The target is a putative ATP-dependent zinc protease domain-containing protein from the DPANN group, possibly a single domain of it: MGEYKTLNGKILIGLTEKVNIEHDNGKKNVIAKIDTGATKSSIDTNLAAELRLGPVIKSKLVKSAHGSKLRPIIEATIELAGKNIKSEFTLADRDHMKYRILIGQNILRNGFLIDPGK

The starting design is an 84-residue minibinder: MTLKEFVEKVAKSKKSLLVLQKGDLLVSAYSKSPKEVIFFLLDPKSDKIKSIKLPSLKNASKKDLKKALKKIEKAIKEFREKYQ

Backbone model:
Amino acid sequence: MGEYKTLNGKILIGLTEKVNIEHDNGKKNVIAKIDTGATKSSIDTNLAAELRLGPVIKSKLVKSAHGSKLRPIIEATIELAGKNIKSEFTLADRDHMKYRILIGQNILRNGFLIDPGK
Amino acid sequence: MTLKEFVEKVAKSKKSLLVLQKGDLLVSAYSKSPKEVIFFLLDPKSDKIKSIKLPSLKNASKKDLKKALKKIEKAIKEFREKYQ
Repeated sequence: MGEYKTLNGKILIGLTEKVNIEHDNGKKNVIAKIDTGATKSSIDTNLAAELRLGPVIKSKLVKSAHGSKLRPIIEATIELAGKNIKSEFTLADRDHMKYRILIGQNILRNGFLIDPGK
Repeated sequence: MTLKEFVEKVAKSKKSLLVLQKGDLLVSAYSKSPKEVIFFLLDPKSDKIKSIKLPSLKNASKKDLKKALKKIEKAIKEFREKYQ
């Protein structure tokens, strides 16, 4: 499908993109925020549970002004702009957020350029 | 939340994935099938992980929940001694 423009071999994407998340019973289409400031991508914990994603494969300690929190990490495969990428996602409570999935640097390094005007 | 409360929540919840932070240990419960639940113990510093596979806790008796809790508590103690 040639619906995405390329520049110098990289795929142009916007500040948000439709992504497909693979799970046992198929794919789930979700709108994700493209977040160049995030080192690792994240997915809402309840969405991951709804899709039966998991298990948790790692935990990462994150220090903040409010103390240390352990962030669970799962592995999942998404389709972004026609490209299938198996990657790690932290689980976070995003039930009340506009975007339940953030796509961070760990995925964006796989051949993407961001055009905020898209 | 205590480990006992977490195990009780796993038994009552319809969610396939539940997580508890117990100090510097992450405990997760994962149930992809209706016949079993797997508890995972994860240490963020060493990246070590251990799993405890149990029969499904849905409709489990109080006796069976006590057994599950004891198994998980023993596994946590052993895991902390080995990796933490």

On the target, the site runs from a helix bearing Thr45, Asn46 and Ala49, through a loop spanning Arg52 to Val56, to strands carrying Ile57 to Lys60, Lys69 to Pro72, Ile74 and Leu91. The binder meets it with four strands and their loops.

All structures and outcomes here are computed, not measured, and real binding may differ. Each candidate mutates the best binder so far, the incumbent, and is compared with it.

## Candidate 1: position 30

Problem: What happens to binding when we mutate tyrosine 30 to aspartate?

Solution: It likely stays put, and the starting design remains the incumbent. On the binder's second strand, Tyr30 hydrogen-bonds to the target backbone at Arg52 and Gly54 and lies against Leu53, Gly54 and Pro55. Aspartate only grazes this loop. Binder Lys32 may compensate, trading its salt bridge with target Asp24 for a hydrogen bond to the Gly54 backbone.

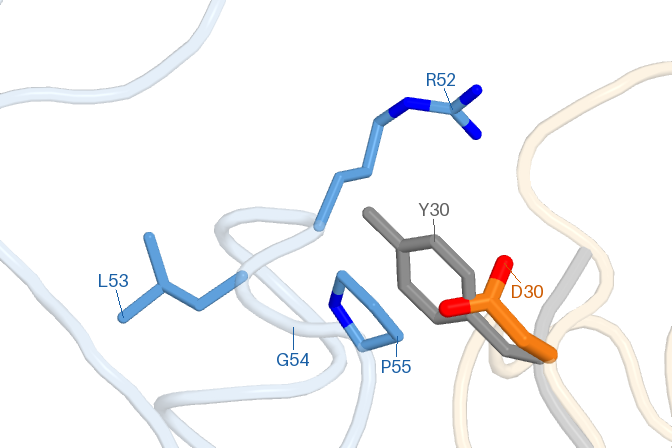
Tyrosine 30 (gray) to aspartate (orange), with target Arg52, Leu53, Gly54 and Pro55 in blue. The close-ups each come from a single predicted structure, whose polar contacts are dashed; the text follows the consensus of the predictions, so the two can differ.

## Candidate 2: position 42

Problem: What consequence does leucine 42 to phenylalanine have for binding?

Solution: Essentially none is predicted, so leucine stays. This third-strand residue rests on target Val56, Ile57 and Lys58, and the ring also reaches Ser59. There seems to be room for a larger hydrophobic group, but little reward.

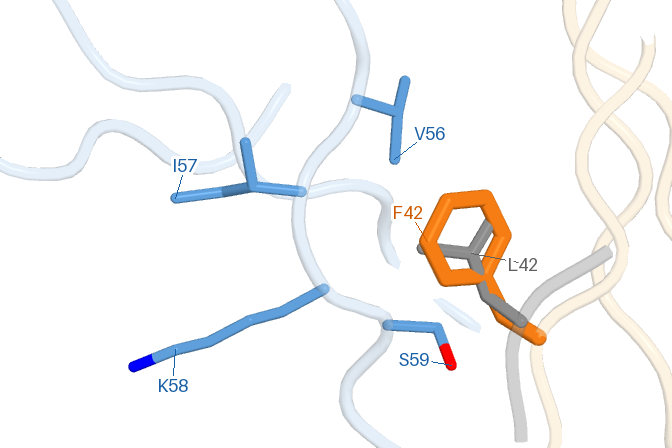
Leucine 42 to phenylalanine, beside target Val56 through Ser59.

## Candidate 3: position 19

Problem: How does binding shift, if at all, with valine 19 to tyrosine?

Solution: Predicted binding shifts upward, giving a new incumbent. From the first strand, valine reaches only target Pro72, while tyrosine spans Thr45, Pro72 and Leu91. Binder Leu17 also gains contact with Leu91. The ring probably fills space that valine leaves open.

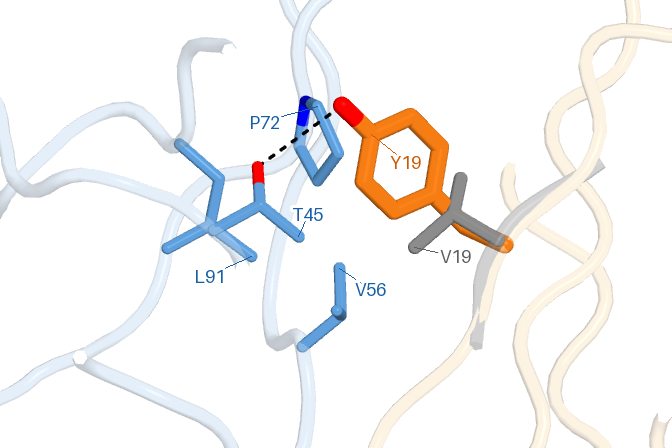
Valine 19 to tyrosine, among target Thr45, Val56, Pro72 and Leu91.

## Candidate 4: positions 17 and 30

Problem: What happens to binding with leucine 17 to phenylalanine plus tyrosine 30 to tryptophan?

Solution: It likely drops sharply, and neither is kept. On the first strand, Phe17 retains leucine's contacts with target Ala49 and Leu91 and adds Ala48. Trp30 replaces tyrosine's hydrogen bonds with one to the target's Leu53 backbone. The added bulk may fit poorly, but this pair cannot show which mutation is responsible.

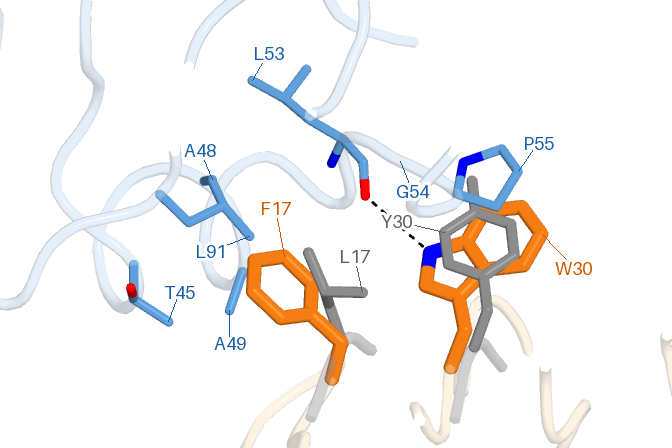
Leucine 17 to phenylalanine and tyrosine 30 to tryptophan, near target Ala48, Ala49, Leu53, Pro55 and Leu91.

## Candidate 5: position 17

Problem: What consequence does leucine 17 to methionine have?

Solution: Predicted binding becomes weaker, so the incumbent holds. Methionine keeps target Leu91 and reaches Ala48, Val56 and Ile74, but leaves Ala49. Touching more residues need not mean fitting better: compact, branched leucine may suit this patch more than a flexible chain does.

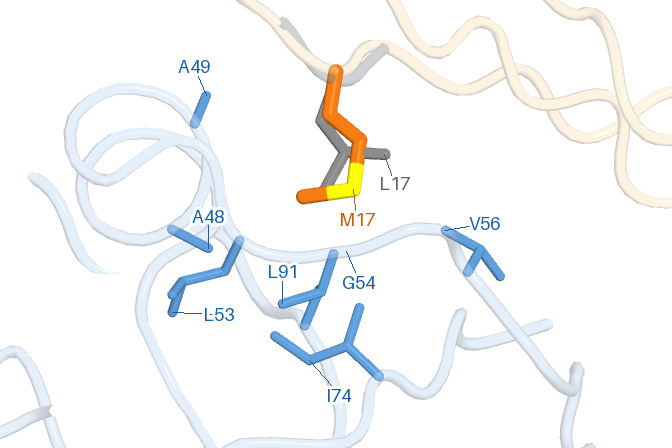
Leucine 17 to methionine, with target Ala48, Ala49, Val56, Ile74 and Leu91.

## Candidate 6: positions 21 and 40

Problem: Does binding shift with glutamine 21 to aspartate and phenylalanine 40 to glutamine?

Solution: It is expected to shift upward, and both mutations carry forward. On the first strand, Asp21 keeps the hydrogen bond to the target's Leu70 backbone but no longer lies against Lys69. On the third, Gln40 exchanges phenylalanine's contact with target Pro55 for a hydrogen bond to the Val56 backbone. That bond may help, as may a negative charge near the target's lysines, but the two effects cannot be separated.

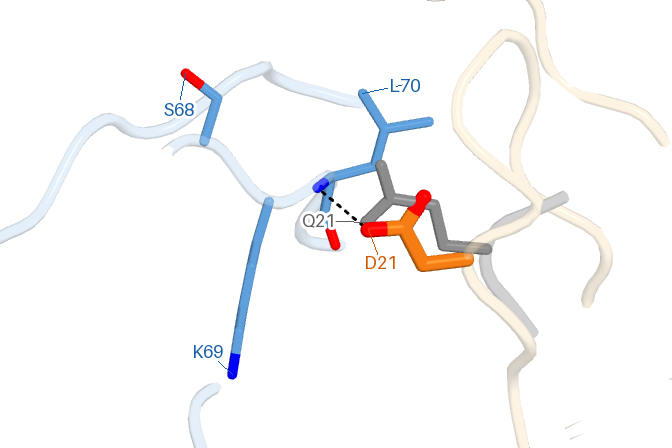
Glutamine 21 to aspartate, beside target Ser68, Lys69 and Leu70.

## Candidate 7: position 26

Problem: What happens to binding in the leucine 26 to phenylalanine variant?

Solution: It likely falls a long way, so leucine stays. From the second strand, Leu26 nestles against target Ser59, Leu70 and Pro72. Phenylalanine swaps Ser59 for Val56, while binder Leu42 loses target Val56 and binder Pro44 loses target Ser59. The ring seems to crowd its neighbors.

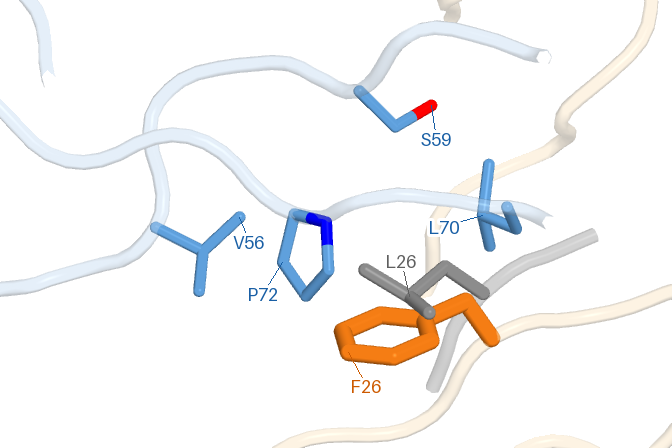
Leucine 26 to phenylalanine, among target Val56, Ser59, Leu70 and Pro72.

## Candidate 8: positions 21 and 31

Problem: What follows from aspartate 21 to proline together with serine 31 to glutamine?

Solution: Modelled binding becomes weaker, and both are dropped. Pro21 loses the hydrogen bond to target Leu70. In a binder loop, the backbone bond from Ser31 to target Arg52 also disappears, leaving Gln31 without a lasting partner. Proline generally suits strands poorly, though either loss could matter.

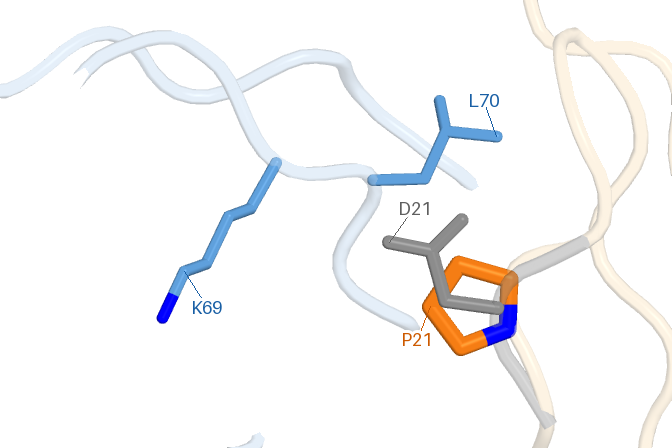
Aspartate 21 to proline, beside target Lys69 and Leu70.

## Candidate 9: position 30

Problem: How does binding shift, if at all, with tyrosine 30 to phenylalanine?

Solution: No real shift is predicted, and tyrosine stays. Removing the hydroxyl costs the hydrogen bonds to target Arg52 and Gly54, while the ring still covers Leu53, Gly54 and Pro55. Like the aspartate result, this suggests those bonds add little.

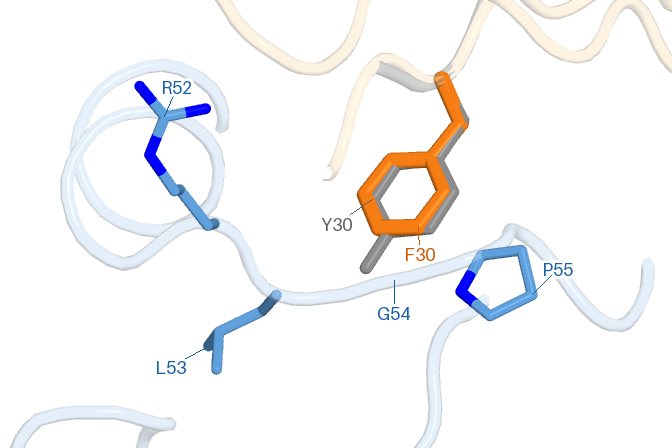
Tyrosine 30 to phenylalanine, along target Arg52 through Pro55.

## Candidate 10: position 17

Problem: What happens to binding with leucine 17 to tyrosine?

Solution: It likely goes down steeply, and the incumbent stands. Tyrosine keeps target Ala49 and Leu91 and adds Thr45. Next door, however, binder Ser16 loses its hydrogen bond to the target's Ala49 backbone and its contact with Arg52. A ring seems too bulky here, which would also fit the earlier phenylalanine pair.

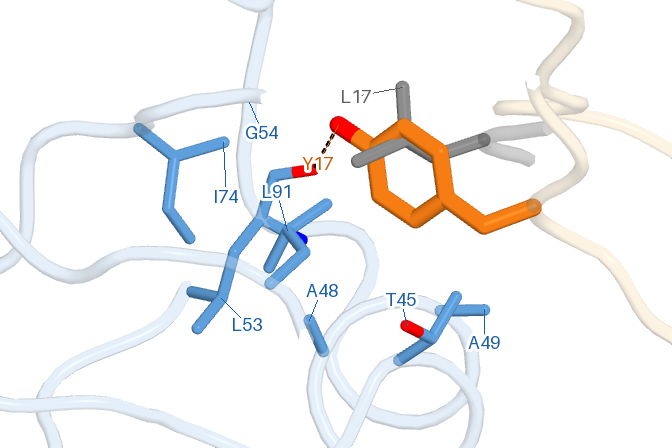
Leucine 17 to tyrosine, with target Thr45, Ala48, Ala49 and Leu91.

## Candidate 11: position 15

Problem: What consequence does lysine 15 to leucine have for binding?

Solution: It is predicted to become much weaker, so lysine stays. In a binder loop, Lys15 hydrogen-bonds to target Asn46 and leans on Ala49, and leucine hardly reaches either. The binder changes position, its Ser16 letting go of target Ala49 and Arg52 and its Leu17 leaving target Leu91. A greasy side chain may be ill suited to this polar spot.

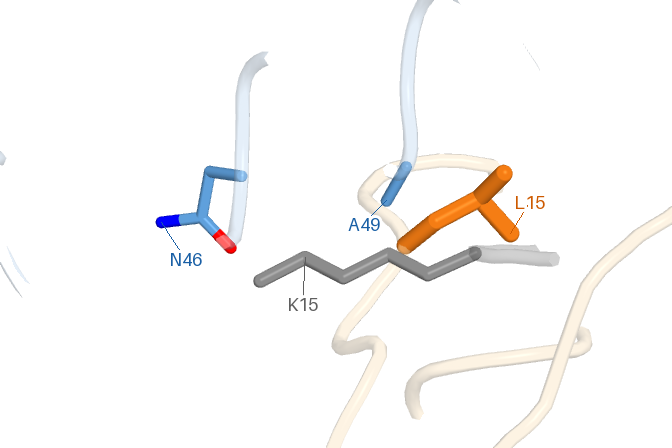
Lysine 15 to leucine, near target Asn46 and Ala49.

## Candidate 12: position 38

Problem: Does binding shift with isoleucine 38 to leucine?

Solution: Computed binding shifts upward, and this candidate becomes the incumbent. On the third strand, isoleucine has no persistent contact with the target, and leucine just brushes its Pro55. Binder Tyr30 also settles against target Arg52. These small changes do not clearly explain the gain.

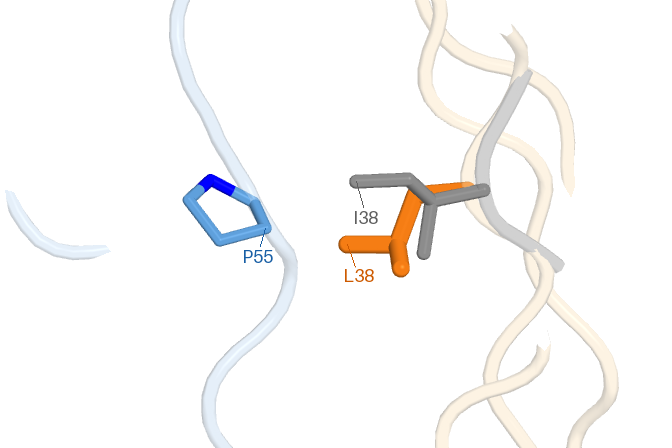
Isoleucine 38 to leucine, near target Pro55.

## Candidate 13: positions 40 and 44

Problem: What happens to binding with glutamine 40 to valine and proline 44 to histidine?

Solution: It likely goes down, and neither is kept. Valine's side chain cannot make the hydrogen bond to target Val56. In a binder loop, His44 hydrogen-bonds to target Ser59 and touches Lys60, Leu61 and Leu70, where proline meets only Ser59 and Leu70. Binder Leu26, though, loses Ser59. Either mutation could account for the decline.

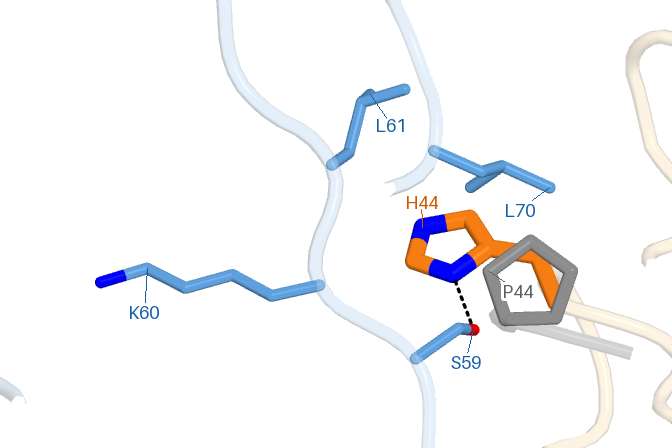
Proline 44 to histidine, with target Ser59, Lys60, Leu61 and Leu70.

## Candidate 14: positions 19 and 30

Problem: What is the consequence of tyrosine 19 to tryptophan plus tyrosine 30 to valine?

Solution: Binding is expected to weaken, so both tyrosines stay. In this incumbent Tyr19 touches only target Pro72; tryptophan adds Thr45, Leu91 and a hydrogen bond to the Leu70 backbone. Val30 keeps only Pro55 of the target loop, and binder Ser28 loses target Val56. Since aspartate was tolerated at position 30, we cannot simply blame the missing ring.

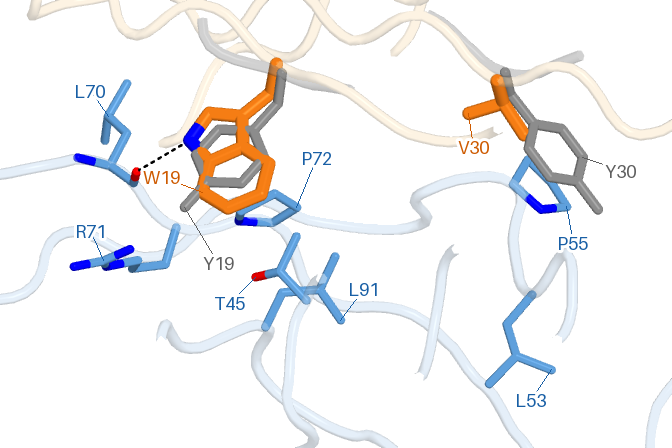
Tyrosine 19 to tryptophan and tyrosine 30 to valine, with target Thr45, Pro55, Leu70, Pro72 and Leu91.

## Candidate 15: position 44

Problem: How does binding shift, if at all, with proline 44 to valine?

Solution: The prediction shifts far downward, and proline stays. Valine holds target Leu70 but loses Ser59. The effect spreads: binder Asp21 loses its hydrogen bond to target Leu70, while binder Leu26 and Ser28 part from target Ser59 and Val56, respectively. Proline's rigidity may keep this region aligned.

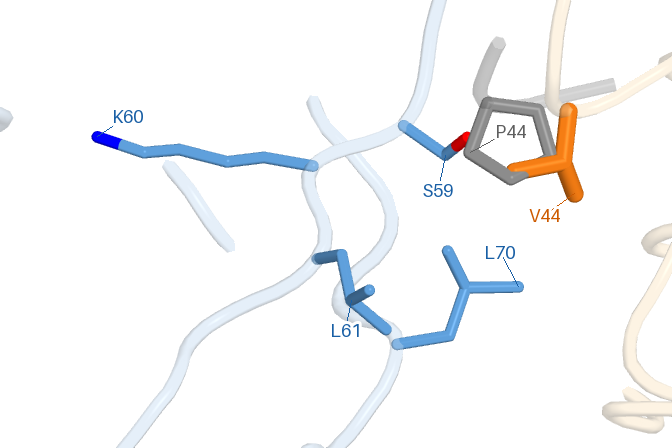
Proline 44 to valine, beside target Ser59, Lys60, Leu61 and Leu70.

## Candidate 16: position 44

Problem: What happens to binding with proline 44 to methionine?

Solution: It likely drops sharply, leaving the incumbent in place. Methionine touches target Ser59 and Leu70 just as proline does, yet binder Asp21 again loses its hydrogen bond and binder Leu26 its Ser59 contact. This suggests that the backbone shape proline imposes matters beyond its own contacts.

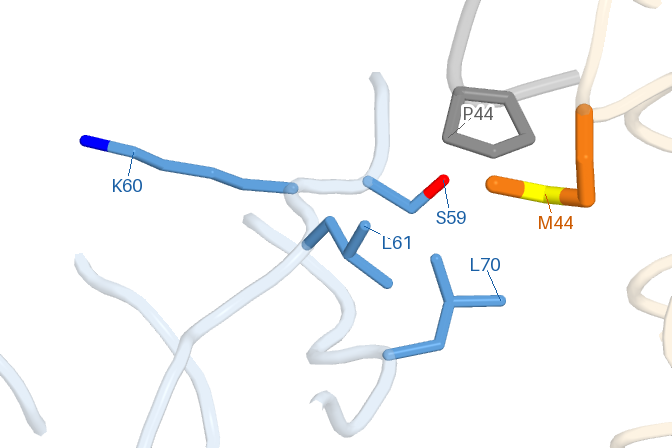
Proline 44 to methionine, near target Ser59, Lys60, Leu61 and Leu70.

## Candidate 17: position 42

Problem: What consequence does leucine 42 to lysine have?

Solution: Predicted binding becomes far weaker, so leucine remains. Lysine keeps target Lys58 but loses Val56, and binder Gln40 loses its hydrogen bond to that valine's backbone. Unlike the tolerated phenylalanine, lysine probably gives up hydrophobic cover while placing like charges side by side.

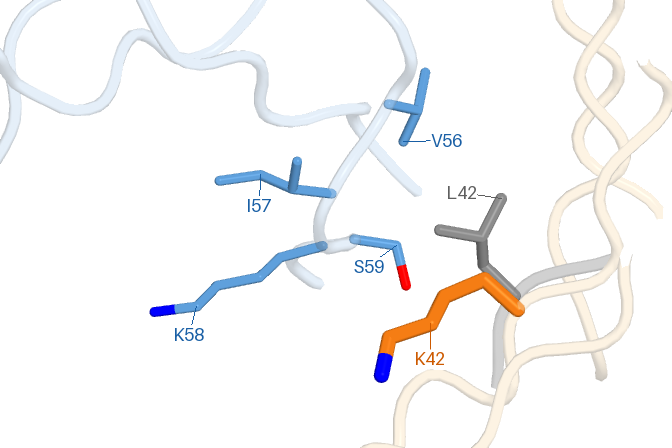
Leucine 42 to lysine, along target Val56 through Ser59.

## Candidate 18: position 15

Problem: Does binding shift with lysine 15 to threonine?

Solution: It is not expected to shift, and lysine stays. Threonine gives up the hydrogen bond to target Asn46 and only skims Ala49. That bond therefore looks dispensable, and leucine's poor result more plausibly reflects its greasy bulk and the accompanying movement of the binder.

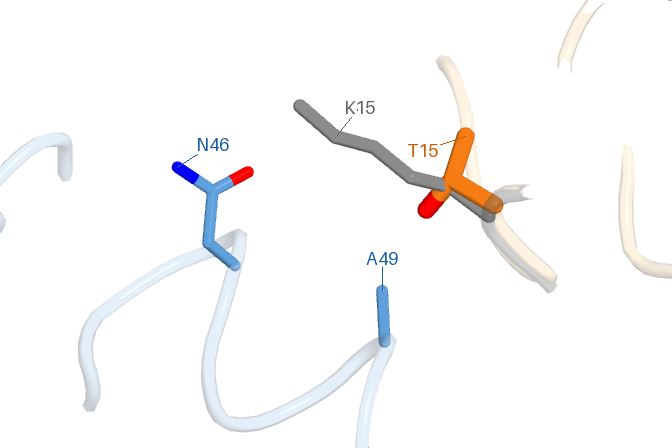
Lysine 15 to threonine, near target Asn46 and Ala49.

## The final incumbent

The best design is candidate 12, predicted to bind far better than the start. It carries valine 19 to tyrosine, glutamine 21 to aspartate, isoleucine 38 to leucine and phenylalanine 40 to glutamine, and its interface is modelled with confidence.

Its sequence is: MTLKEFVEKVAKSKKSLLYLDKGDLLVSAYSKSPKEVLFQLLDPKSDKIKSIKLPSLKNASKKDLKKALKKIEKAIKEFREKYQ

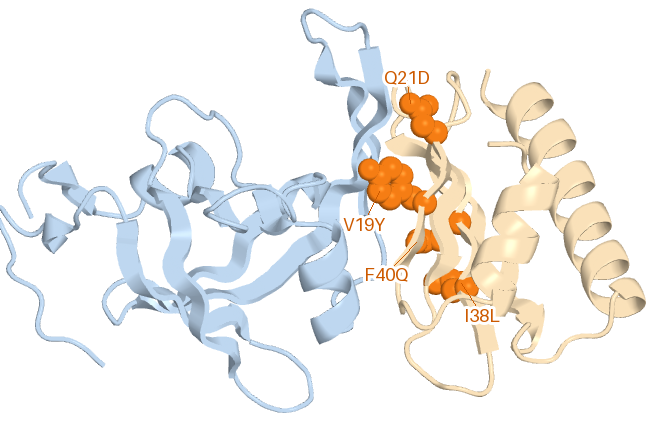
The whole final complex, with the target pale blue, the binder pale orange and side chains that differ from the start as orange spheres.

## What this target wants

The predictions favor closely sized hydrophobic side chains over the target's Val56, Leu70, Pro72 and Leu91. On the binder, that means leucine at 17 and 26, tyrosine at 19, and leucine or phenylalanine at 42. They also favor proline at 44, apparently for loop shape, and leucine over isoleucine at 38, for less clear reasons.

Around this center, binder Asp21 and Gln40 are favored as a pair, each hydrogen-bonding to the target backbone. Binder position 15 accepts polar lysine or threonine, and position 30 accepts tyrosine, phenylalanine or aspartate.

The predictions argue against rings at binder positions 17 and 26, methionine at 17, leucine at 15, lysine at 42, and replacing Pro44. Extra contacts alone are a poor guide: the favored side chains fit their own patch while leaving their neighbors' contacts largely intact.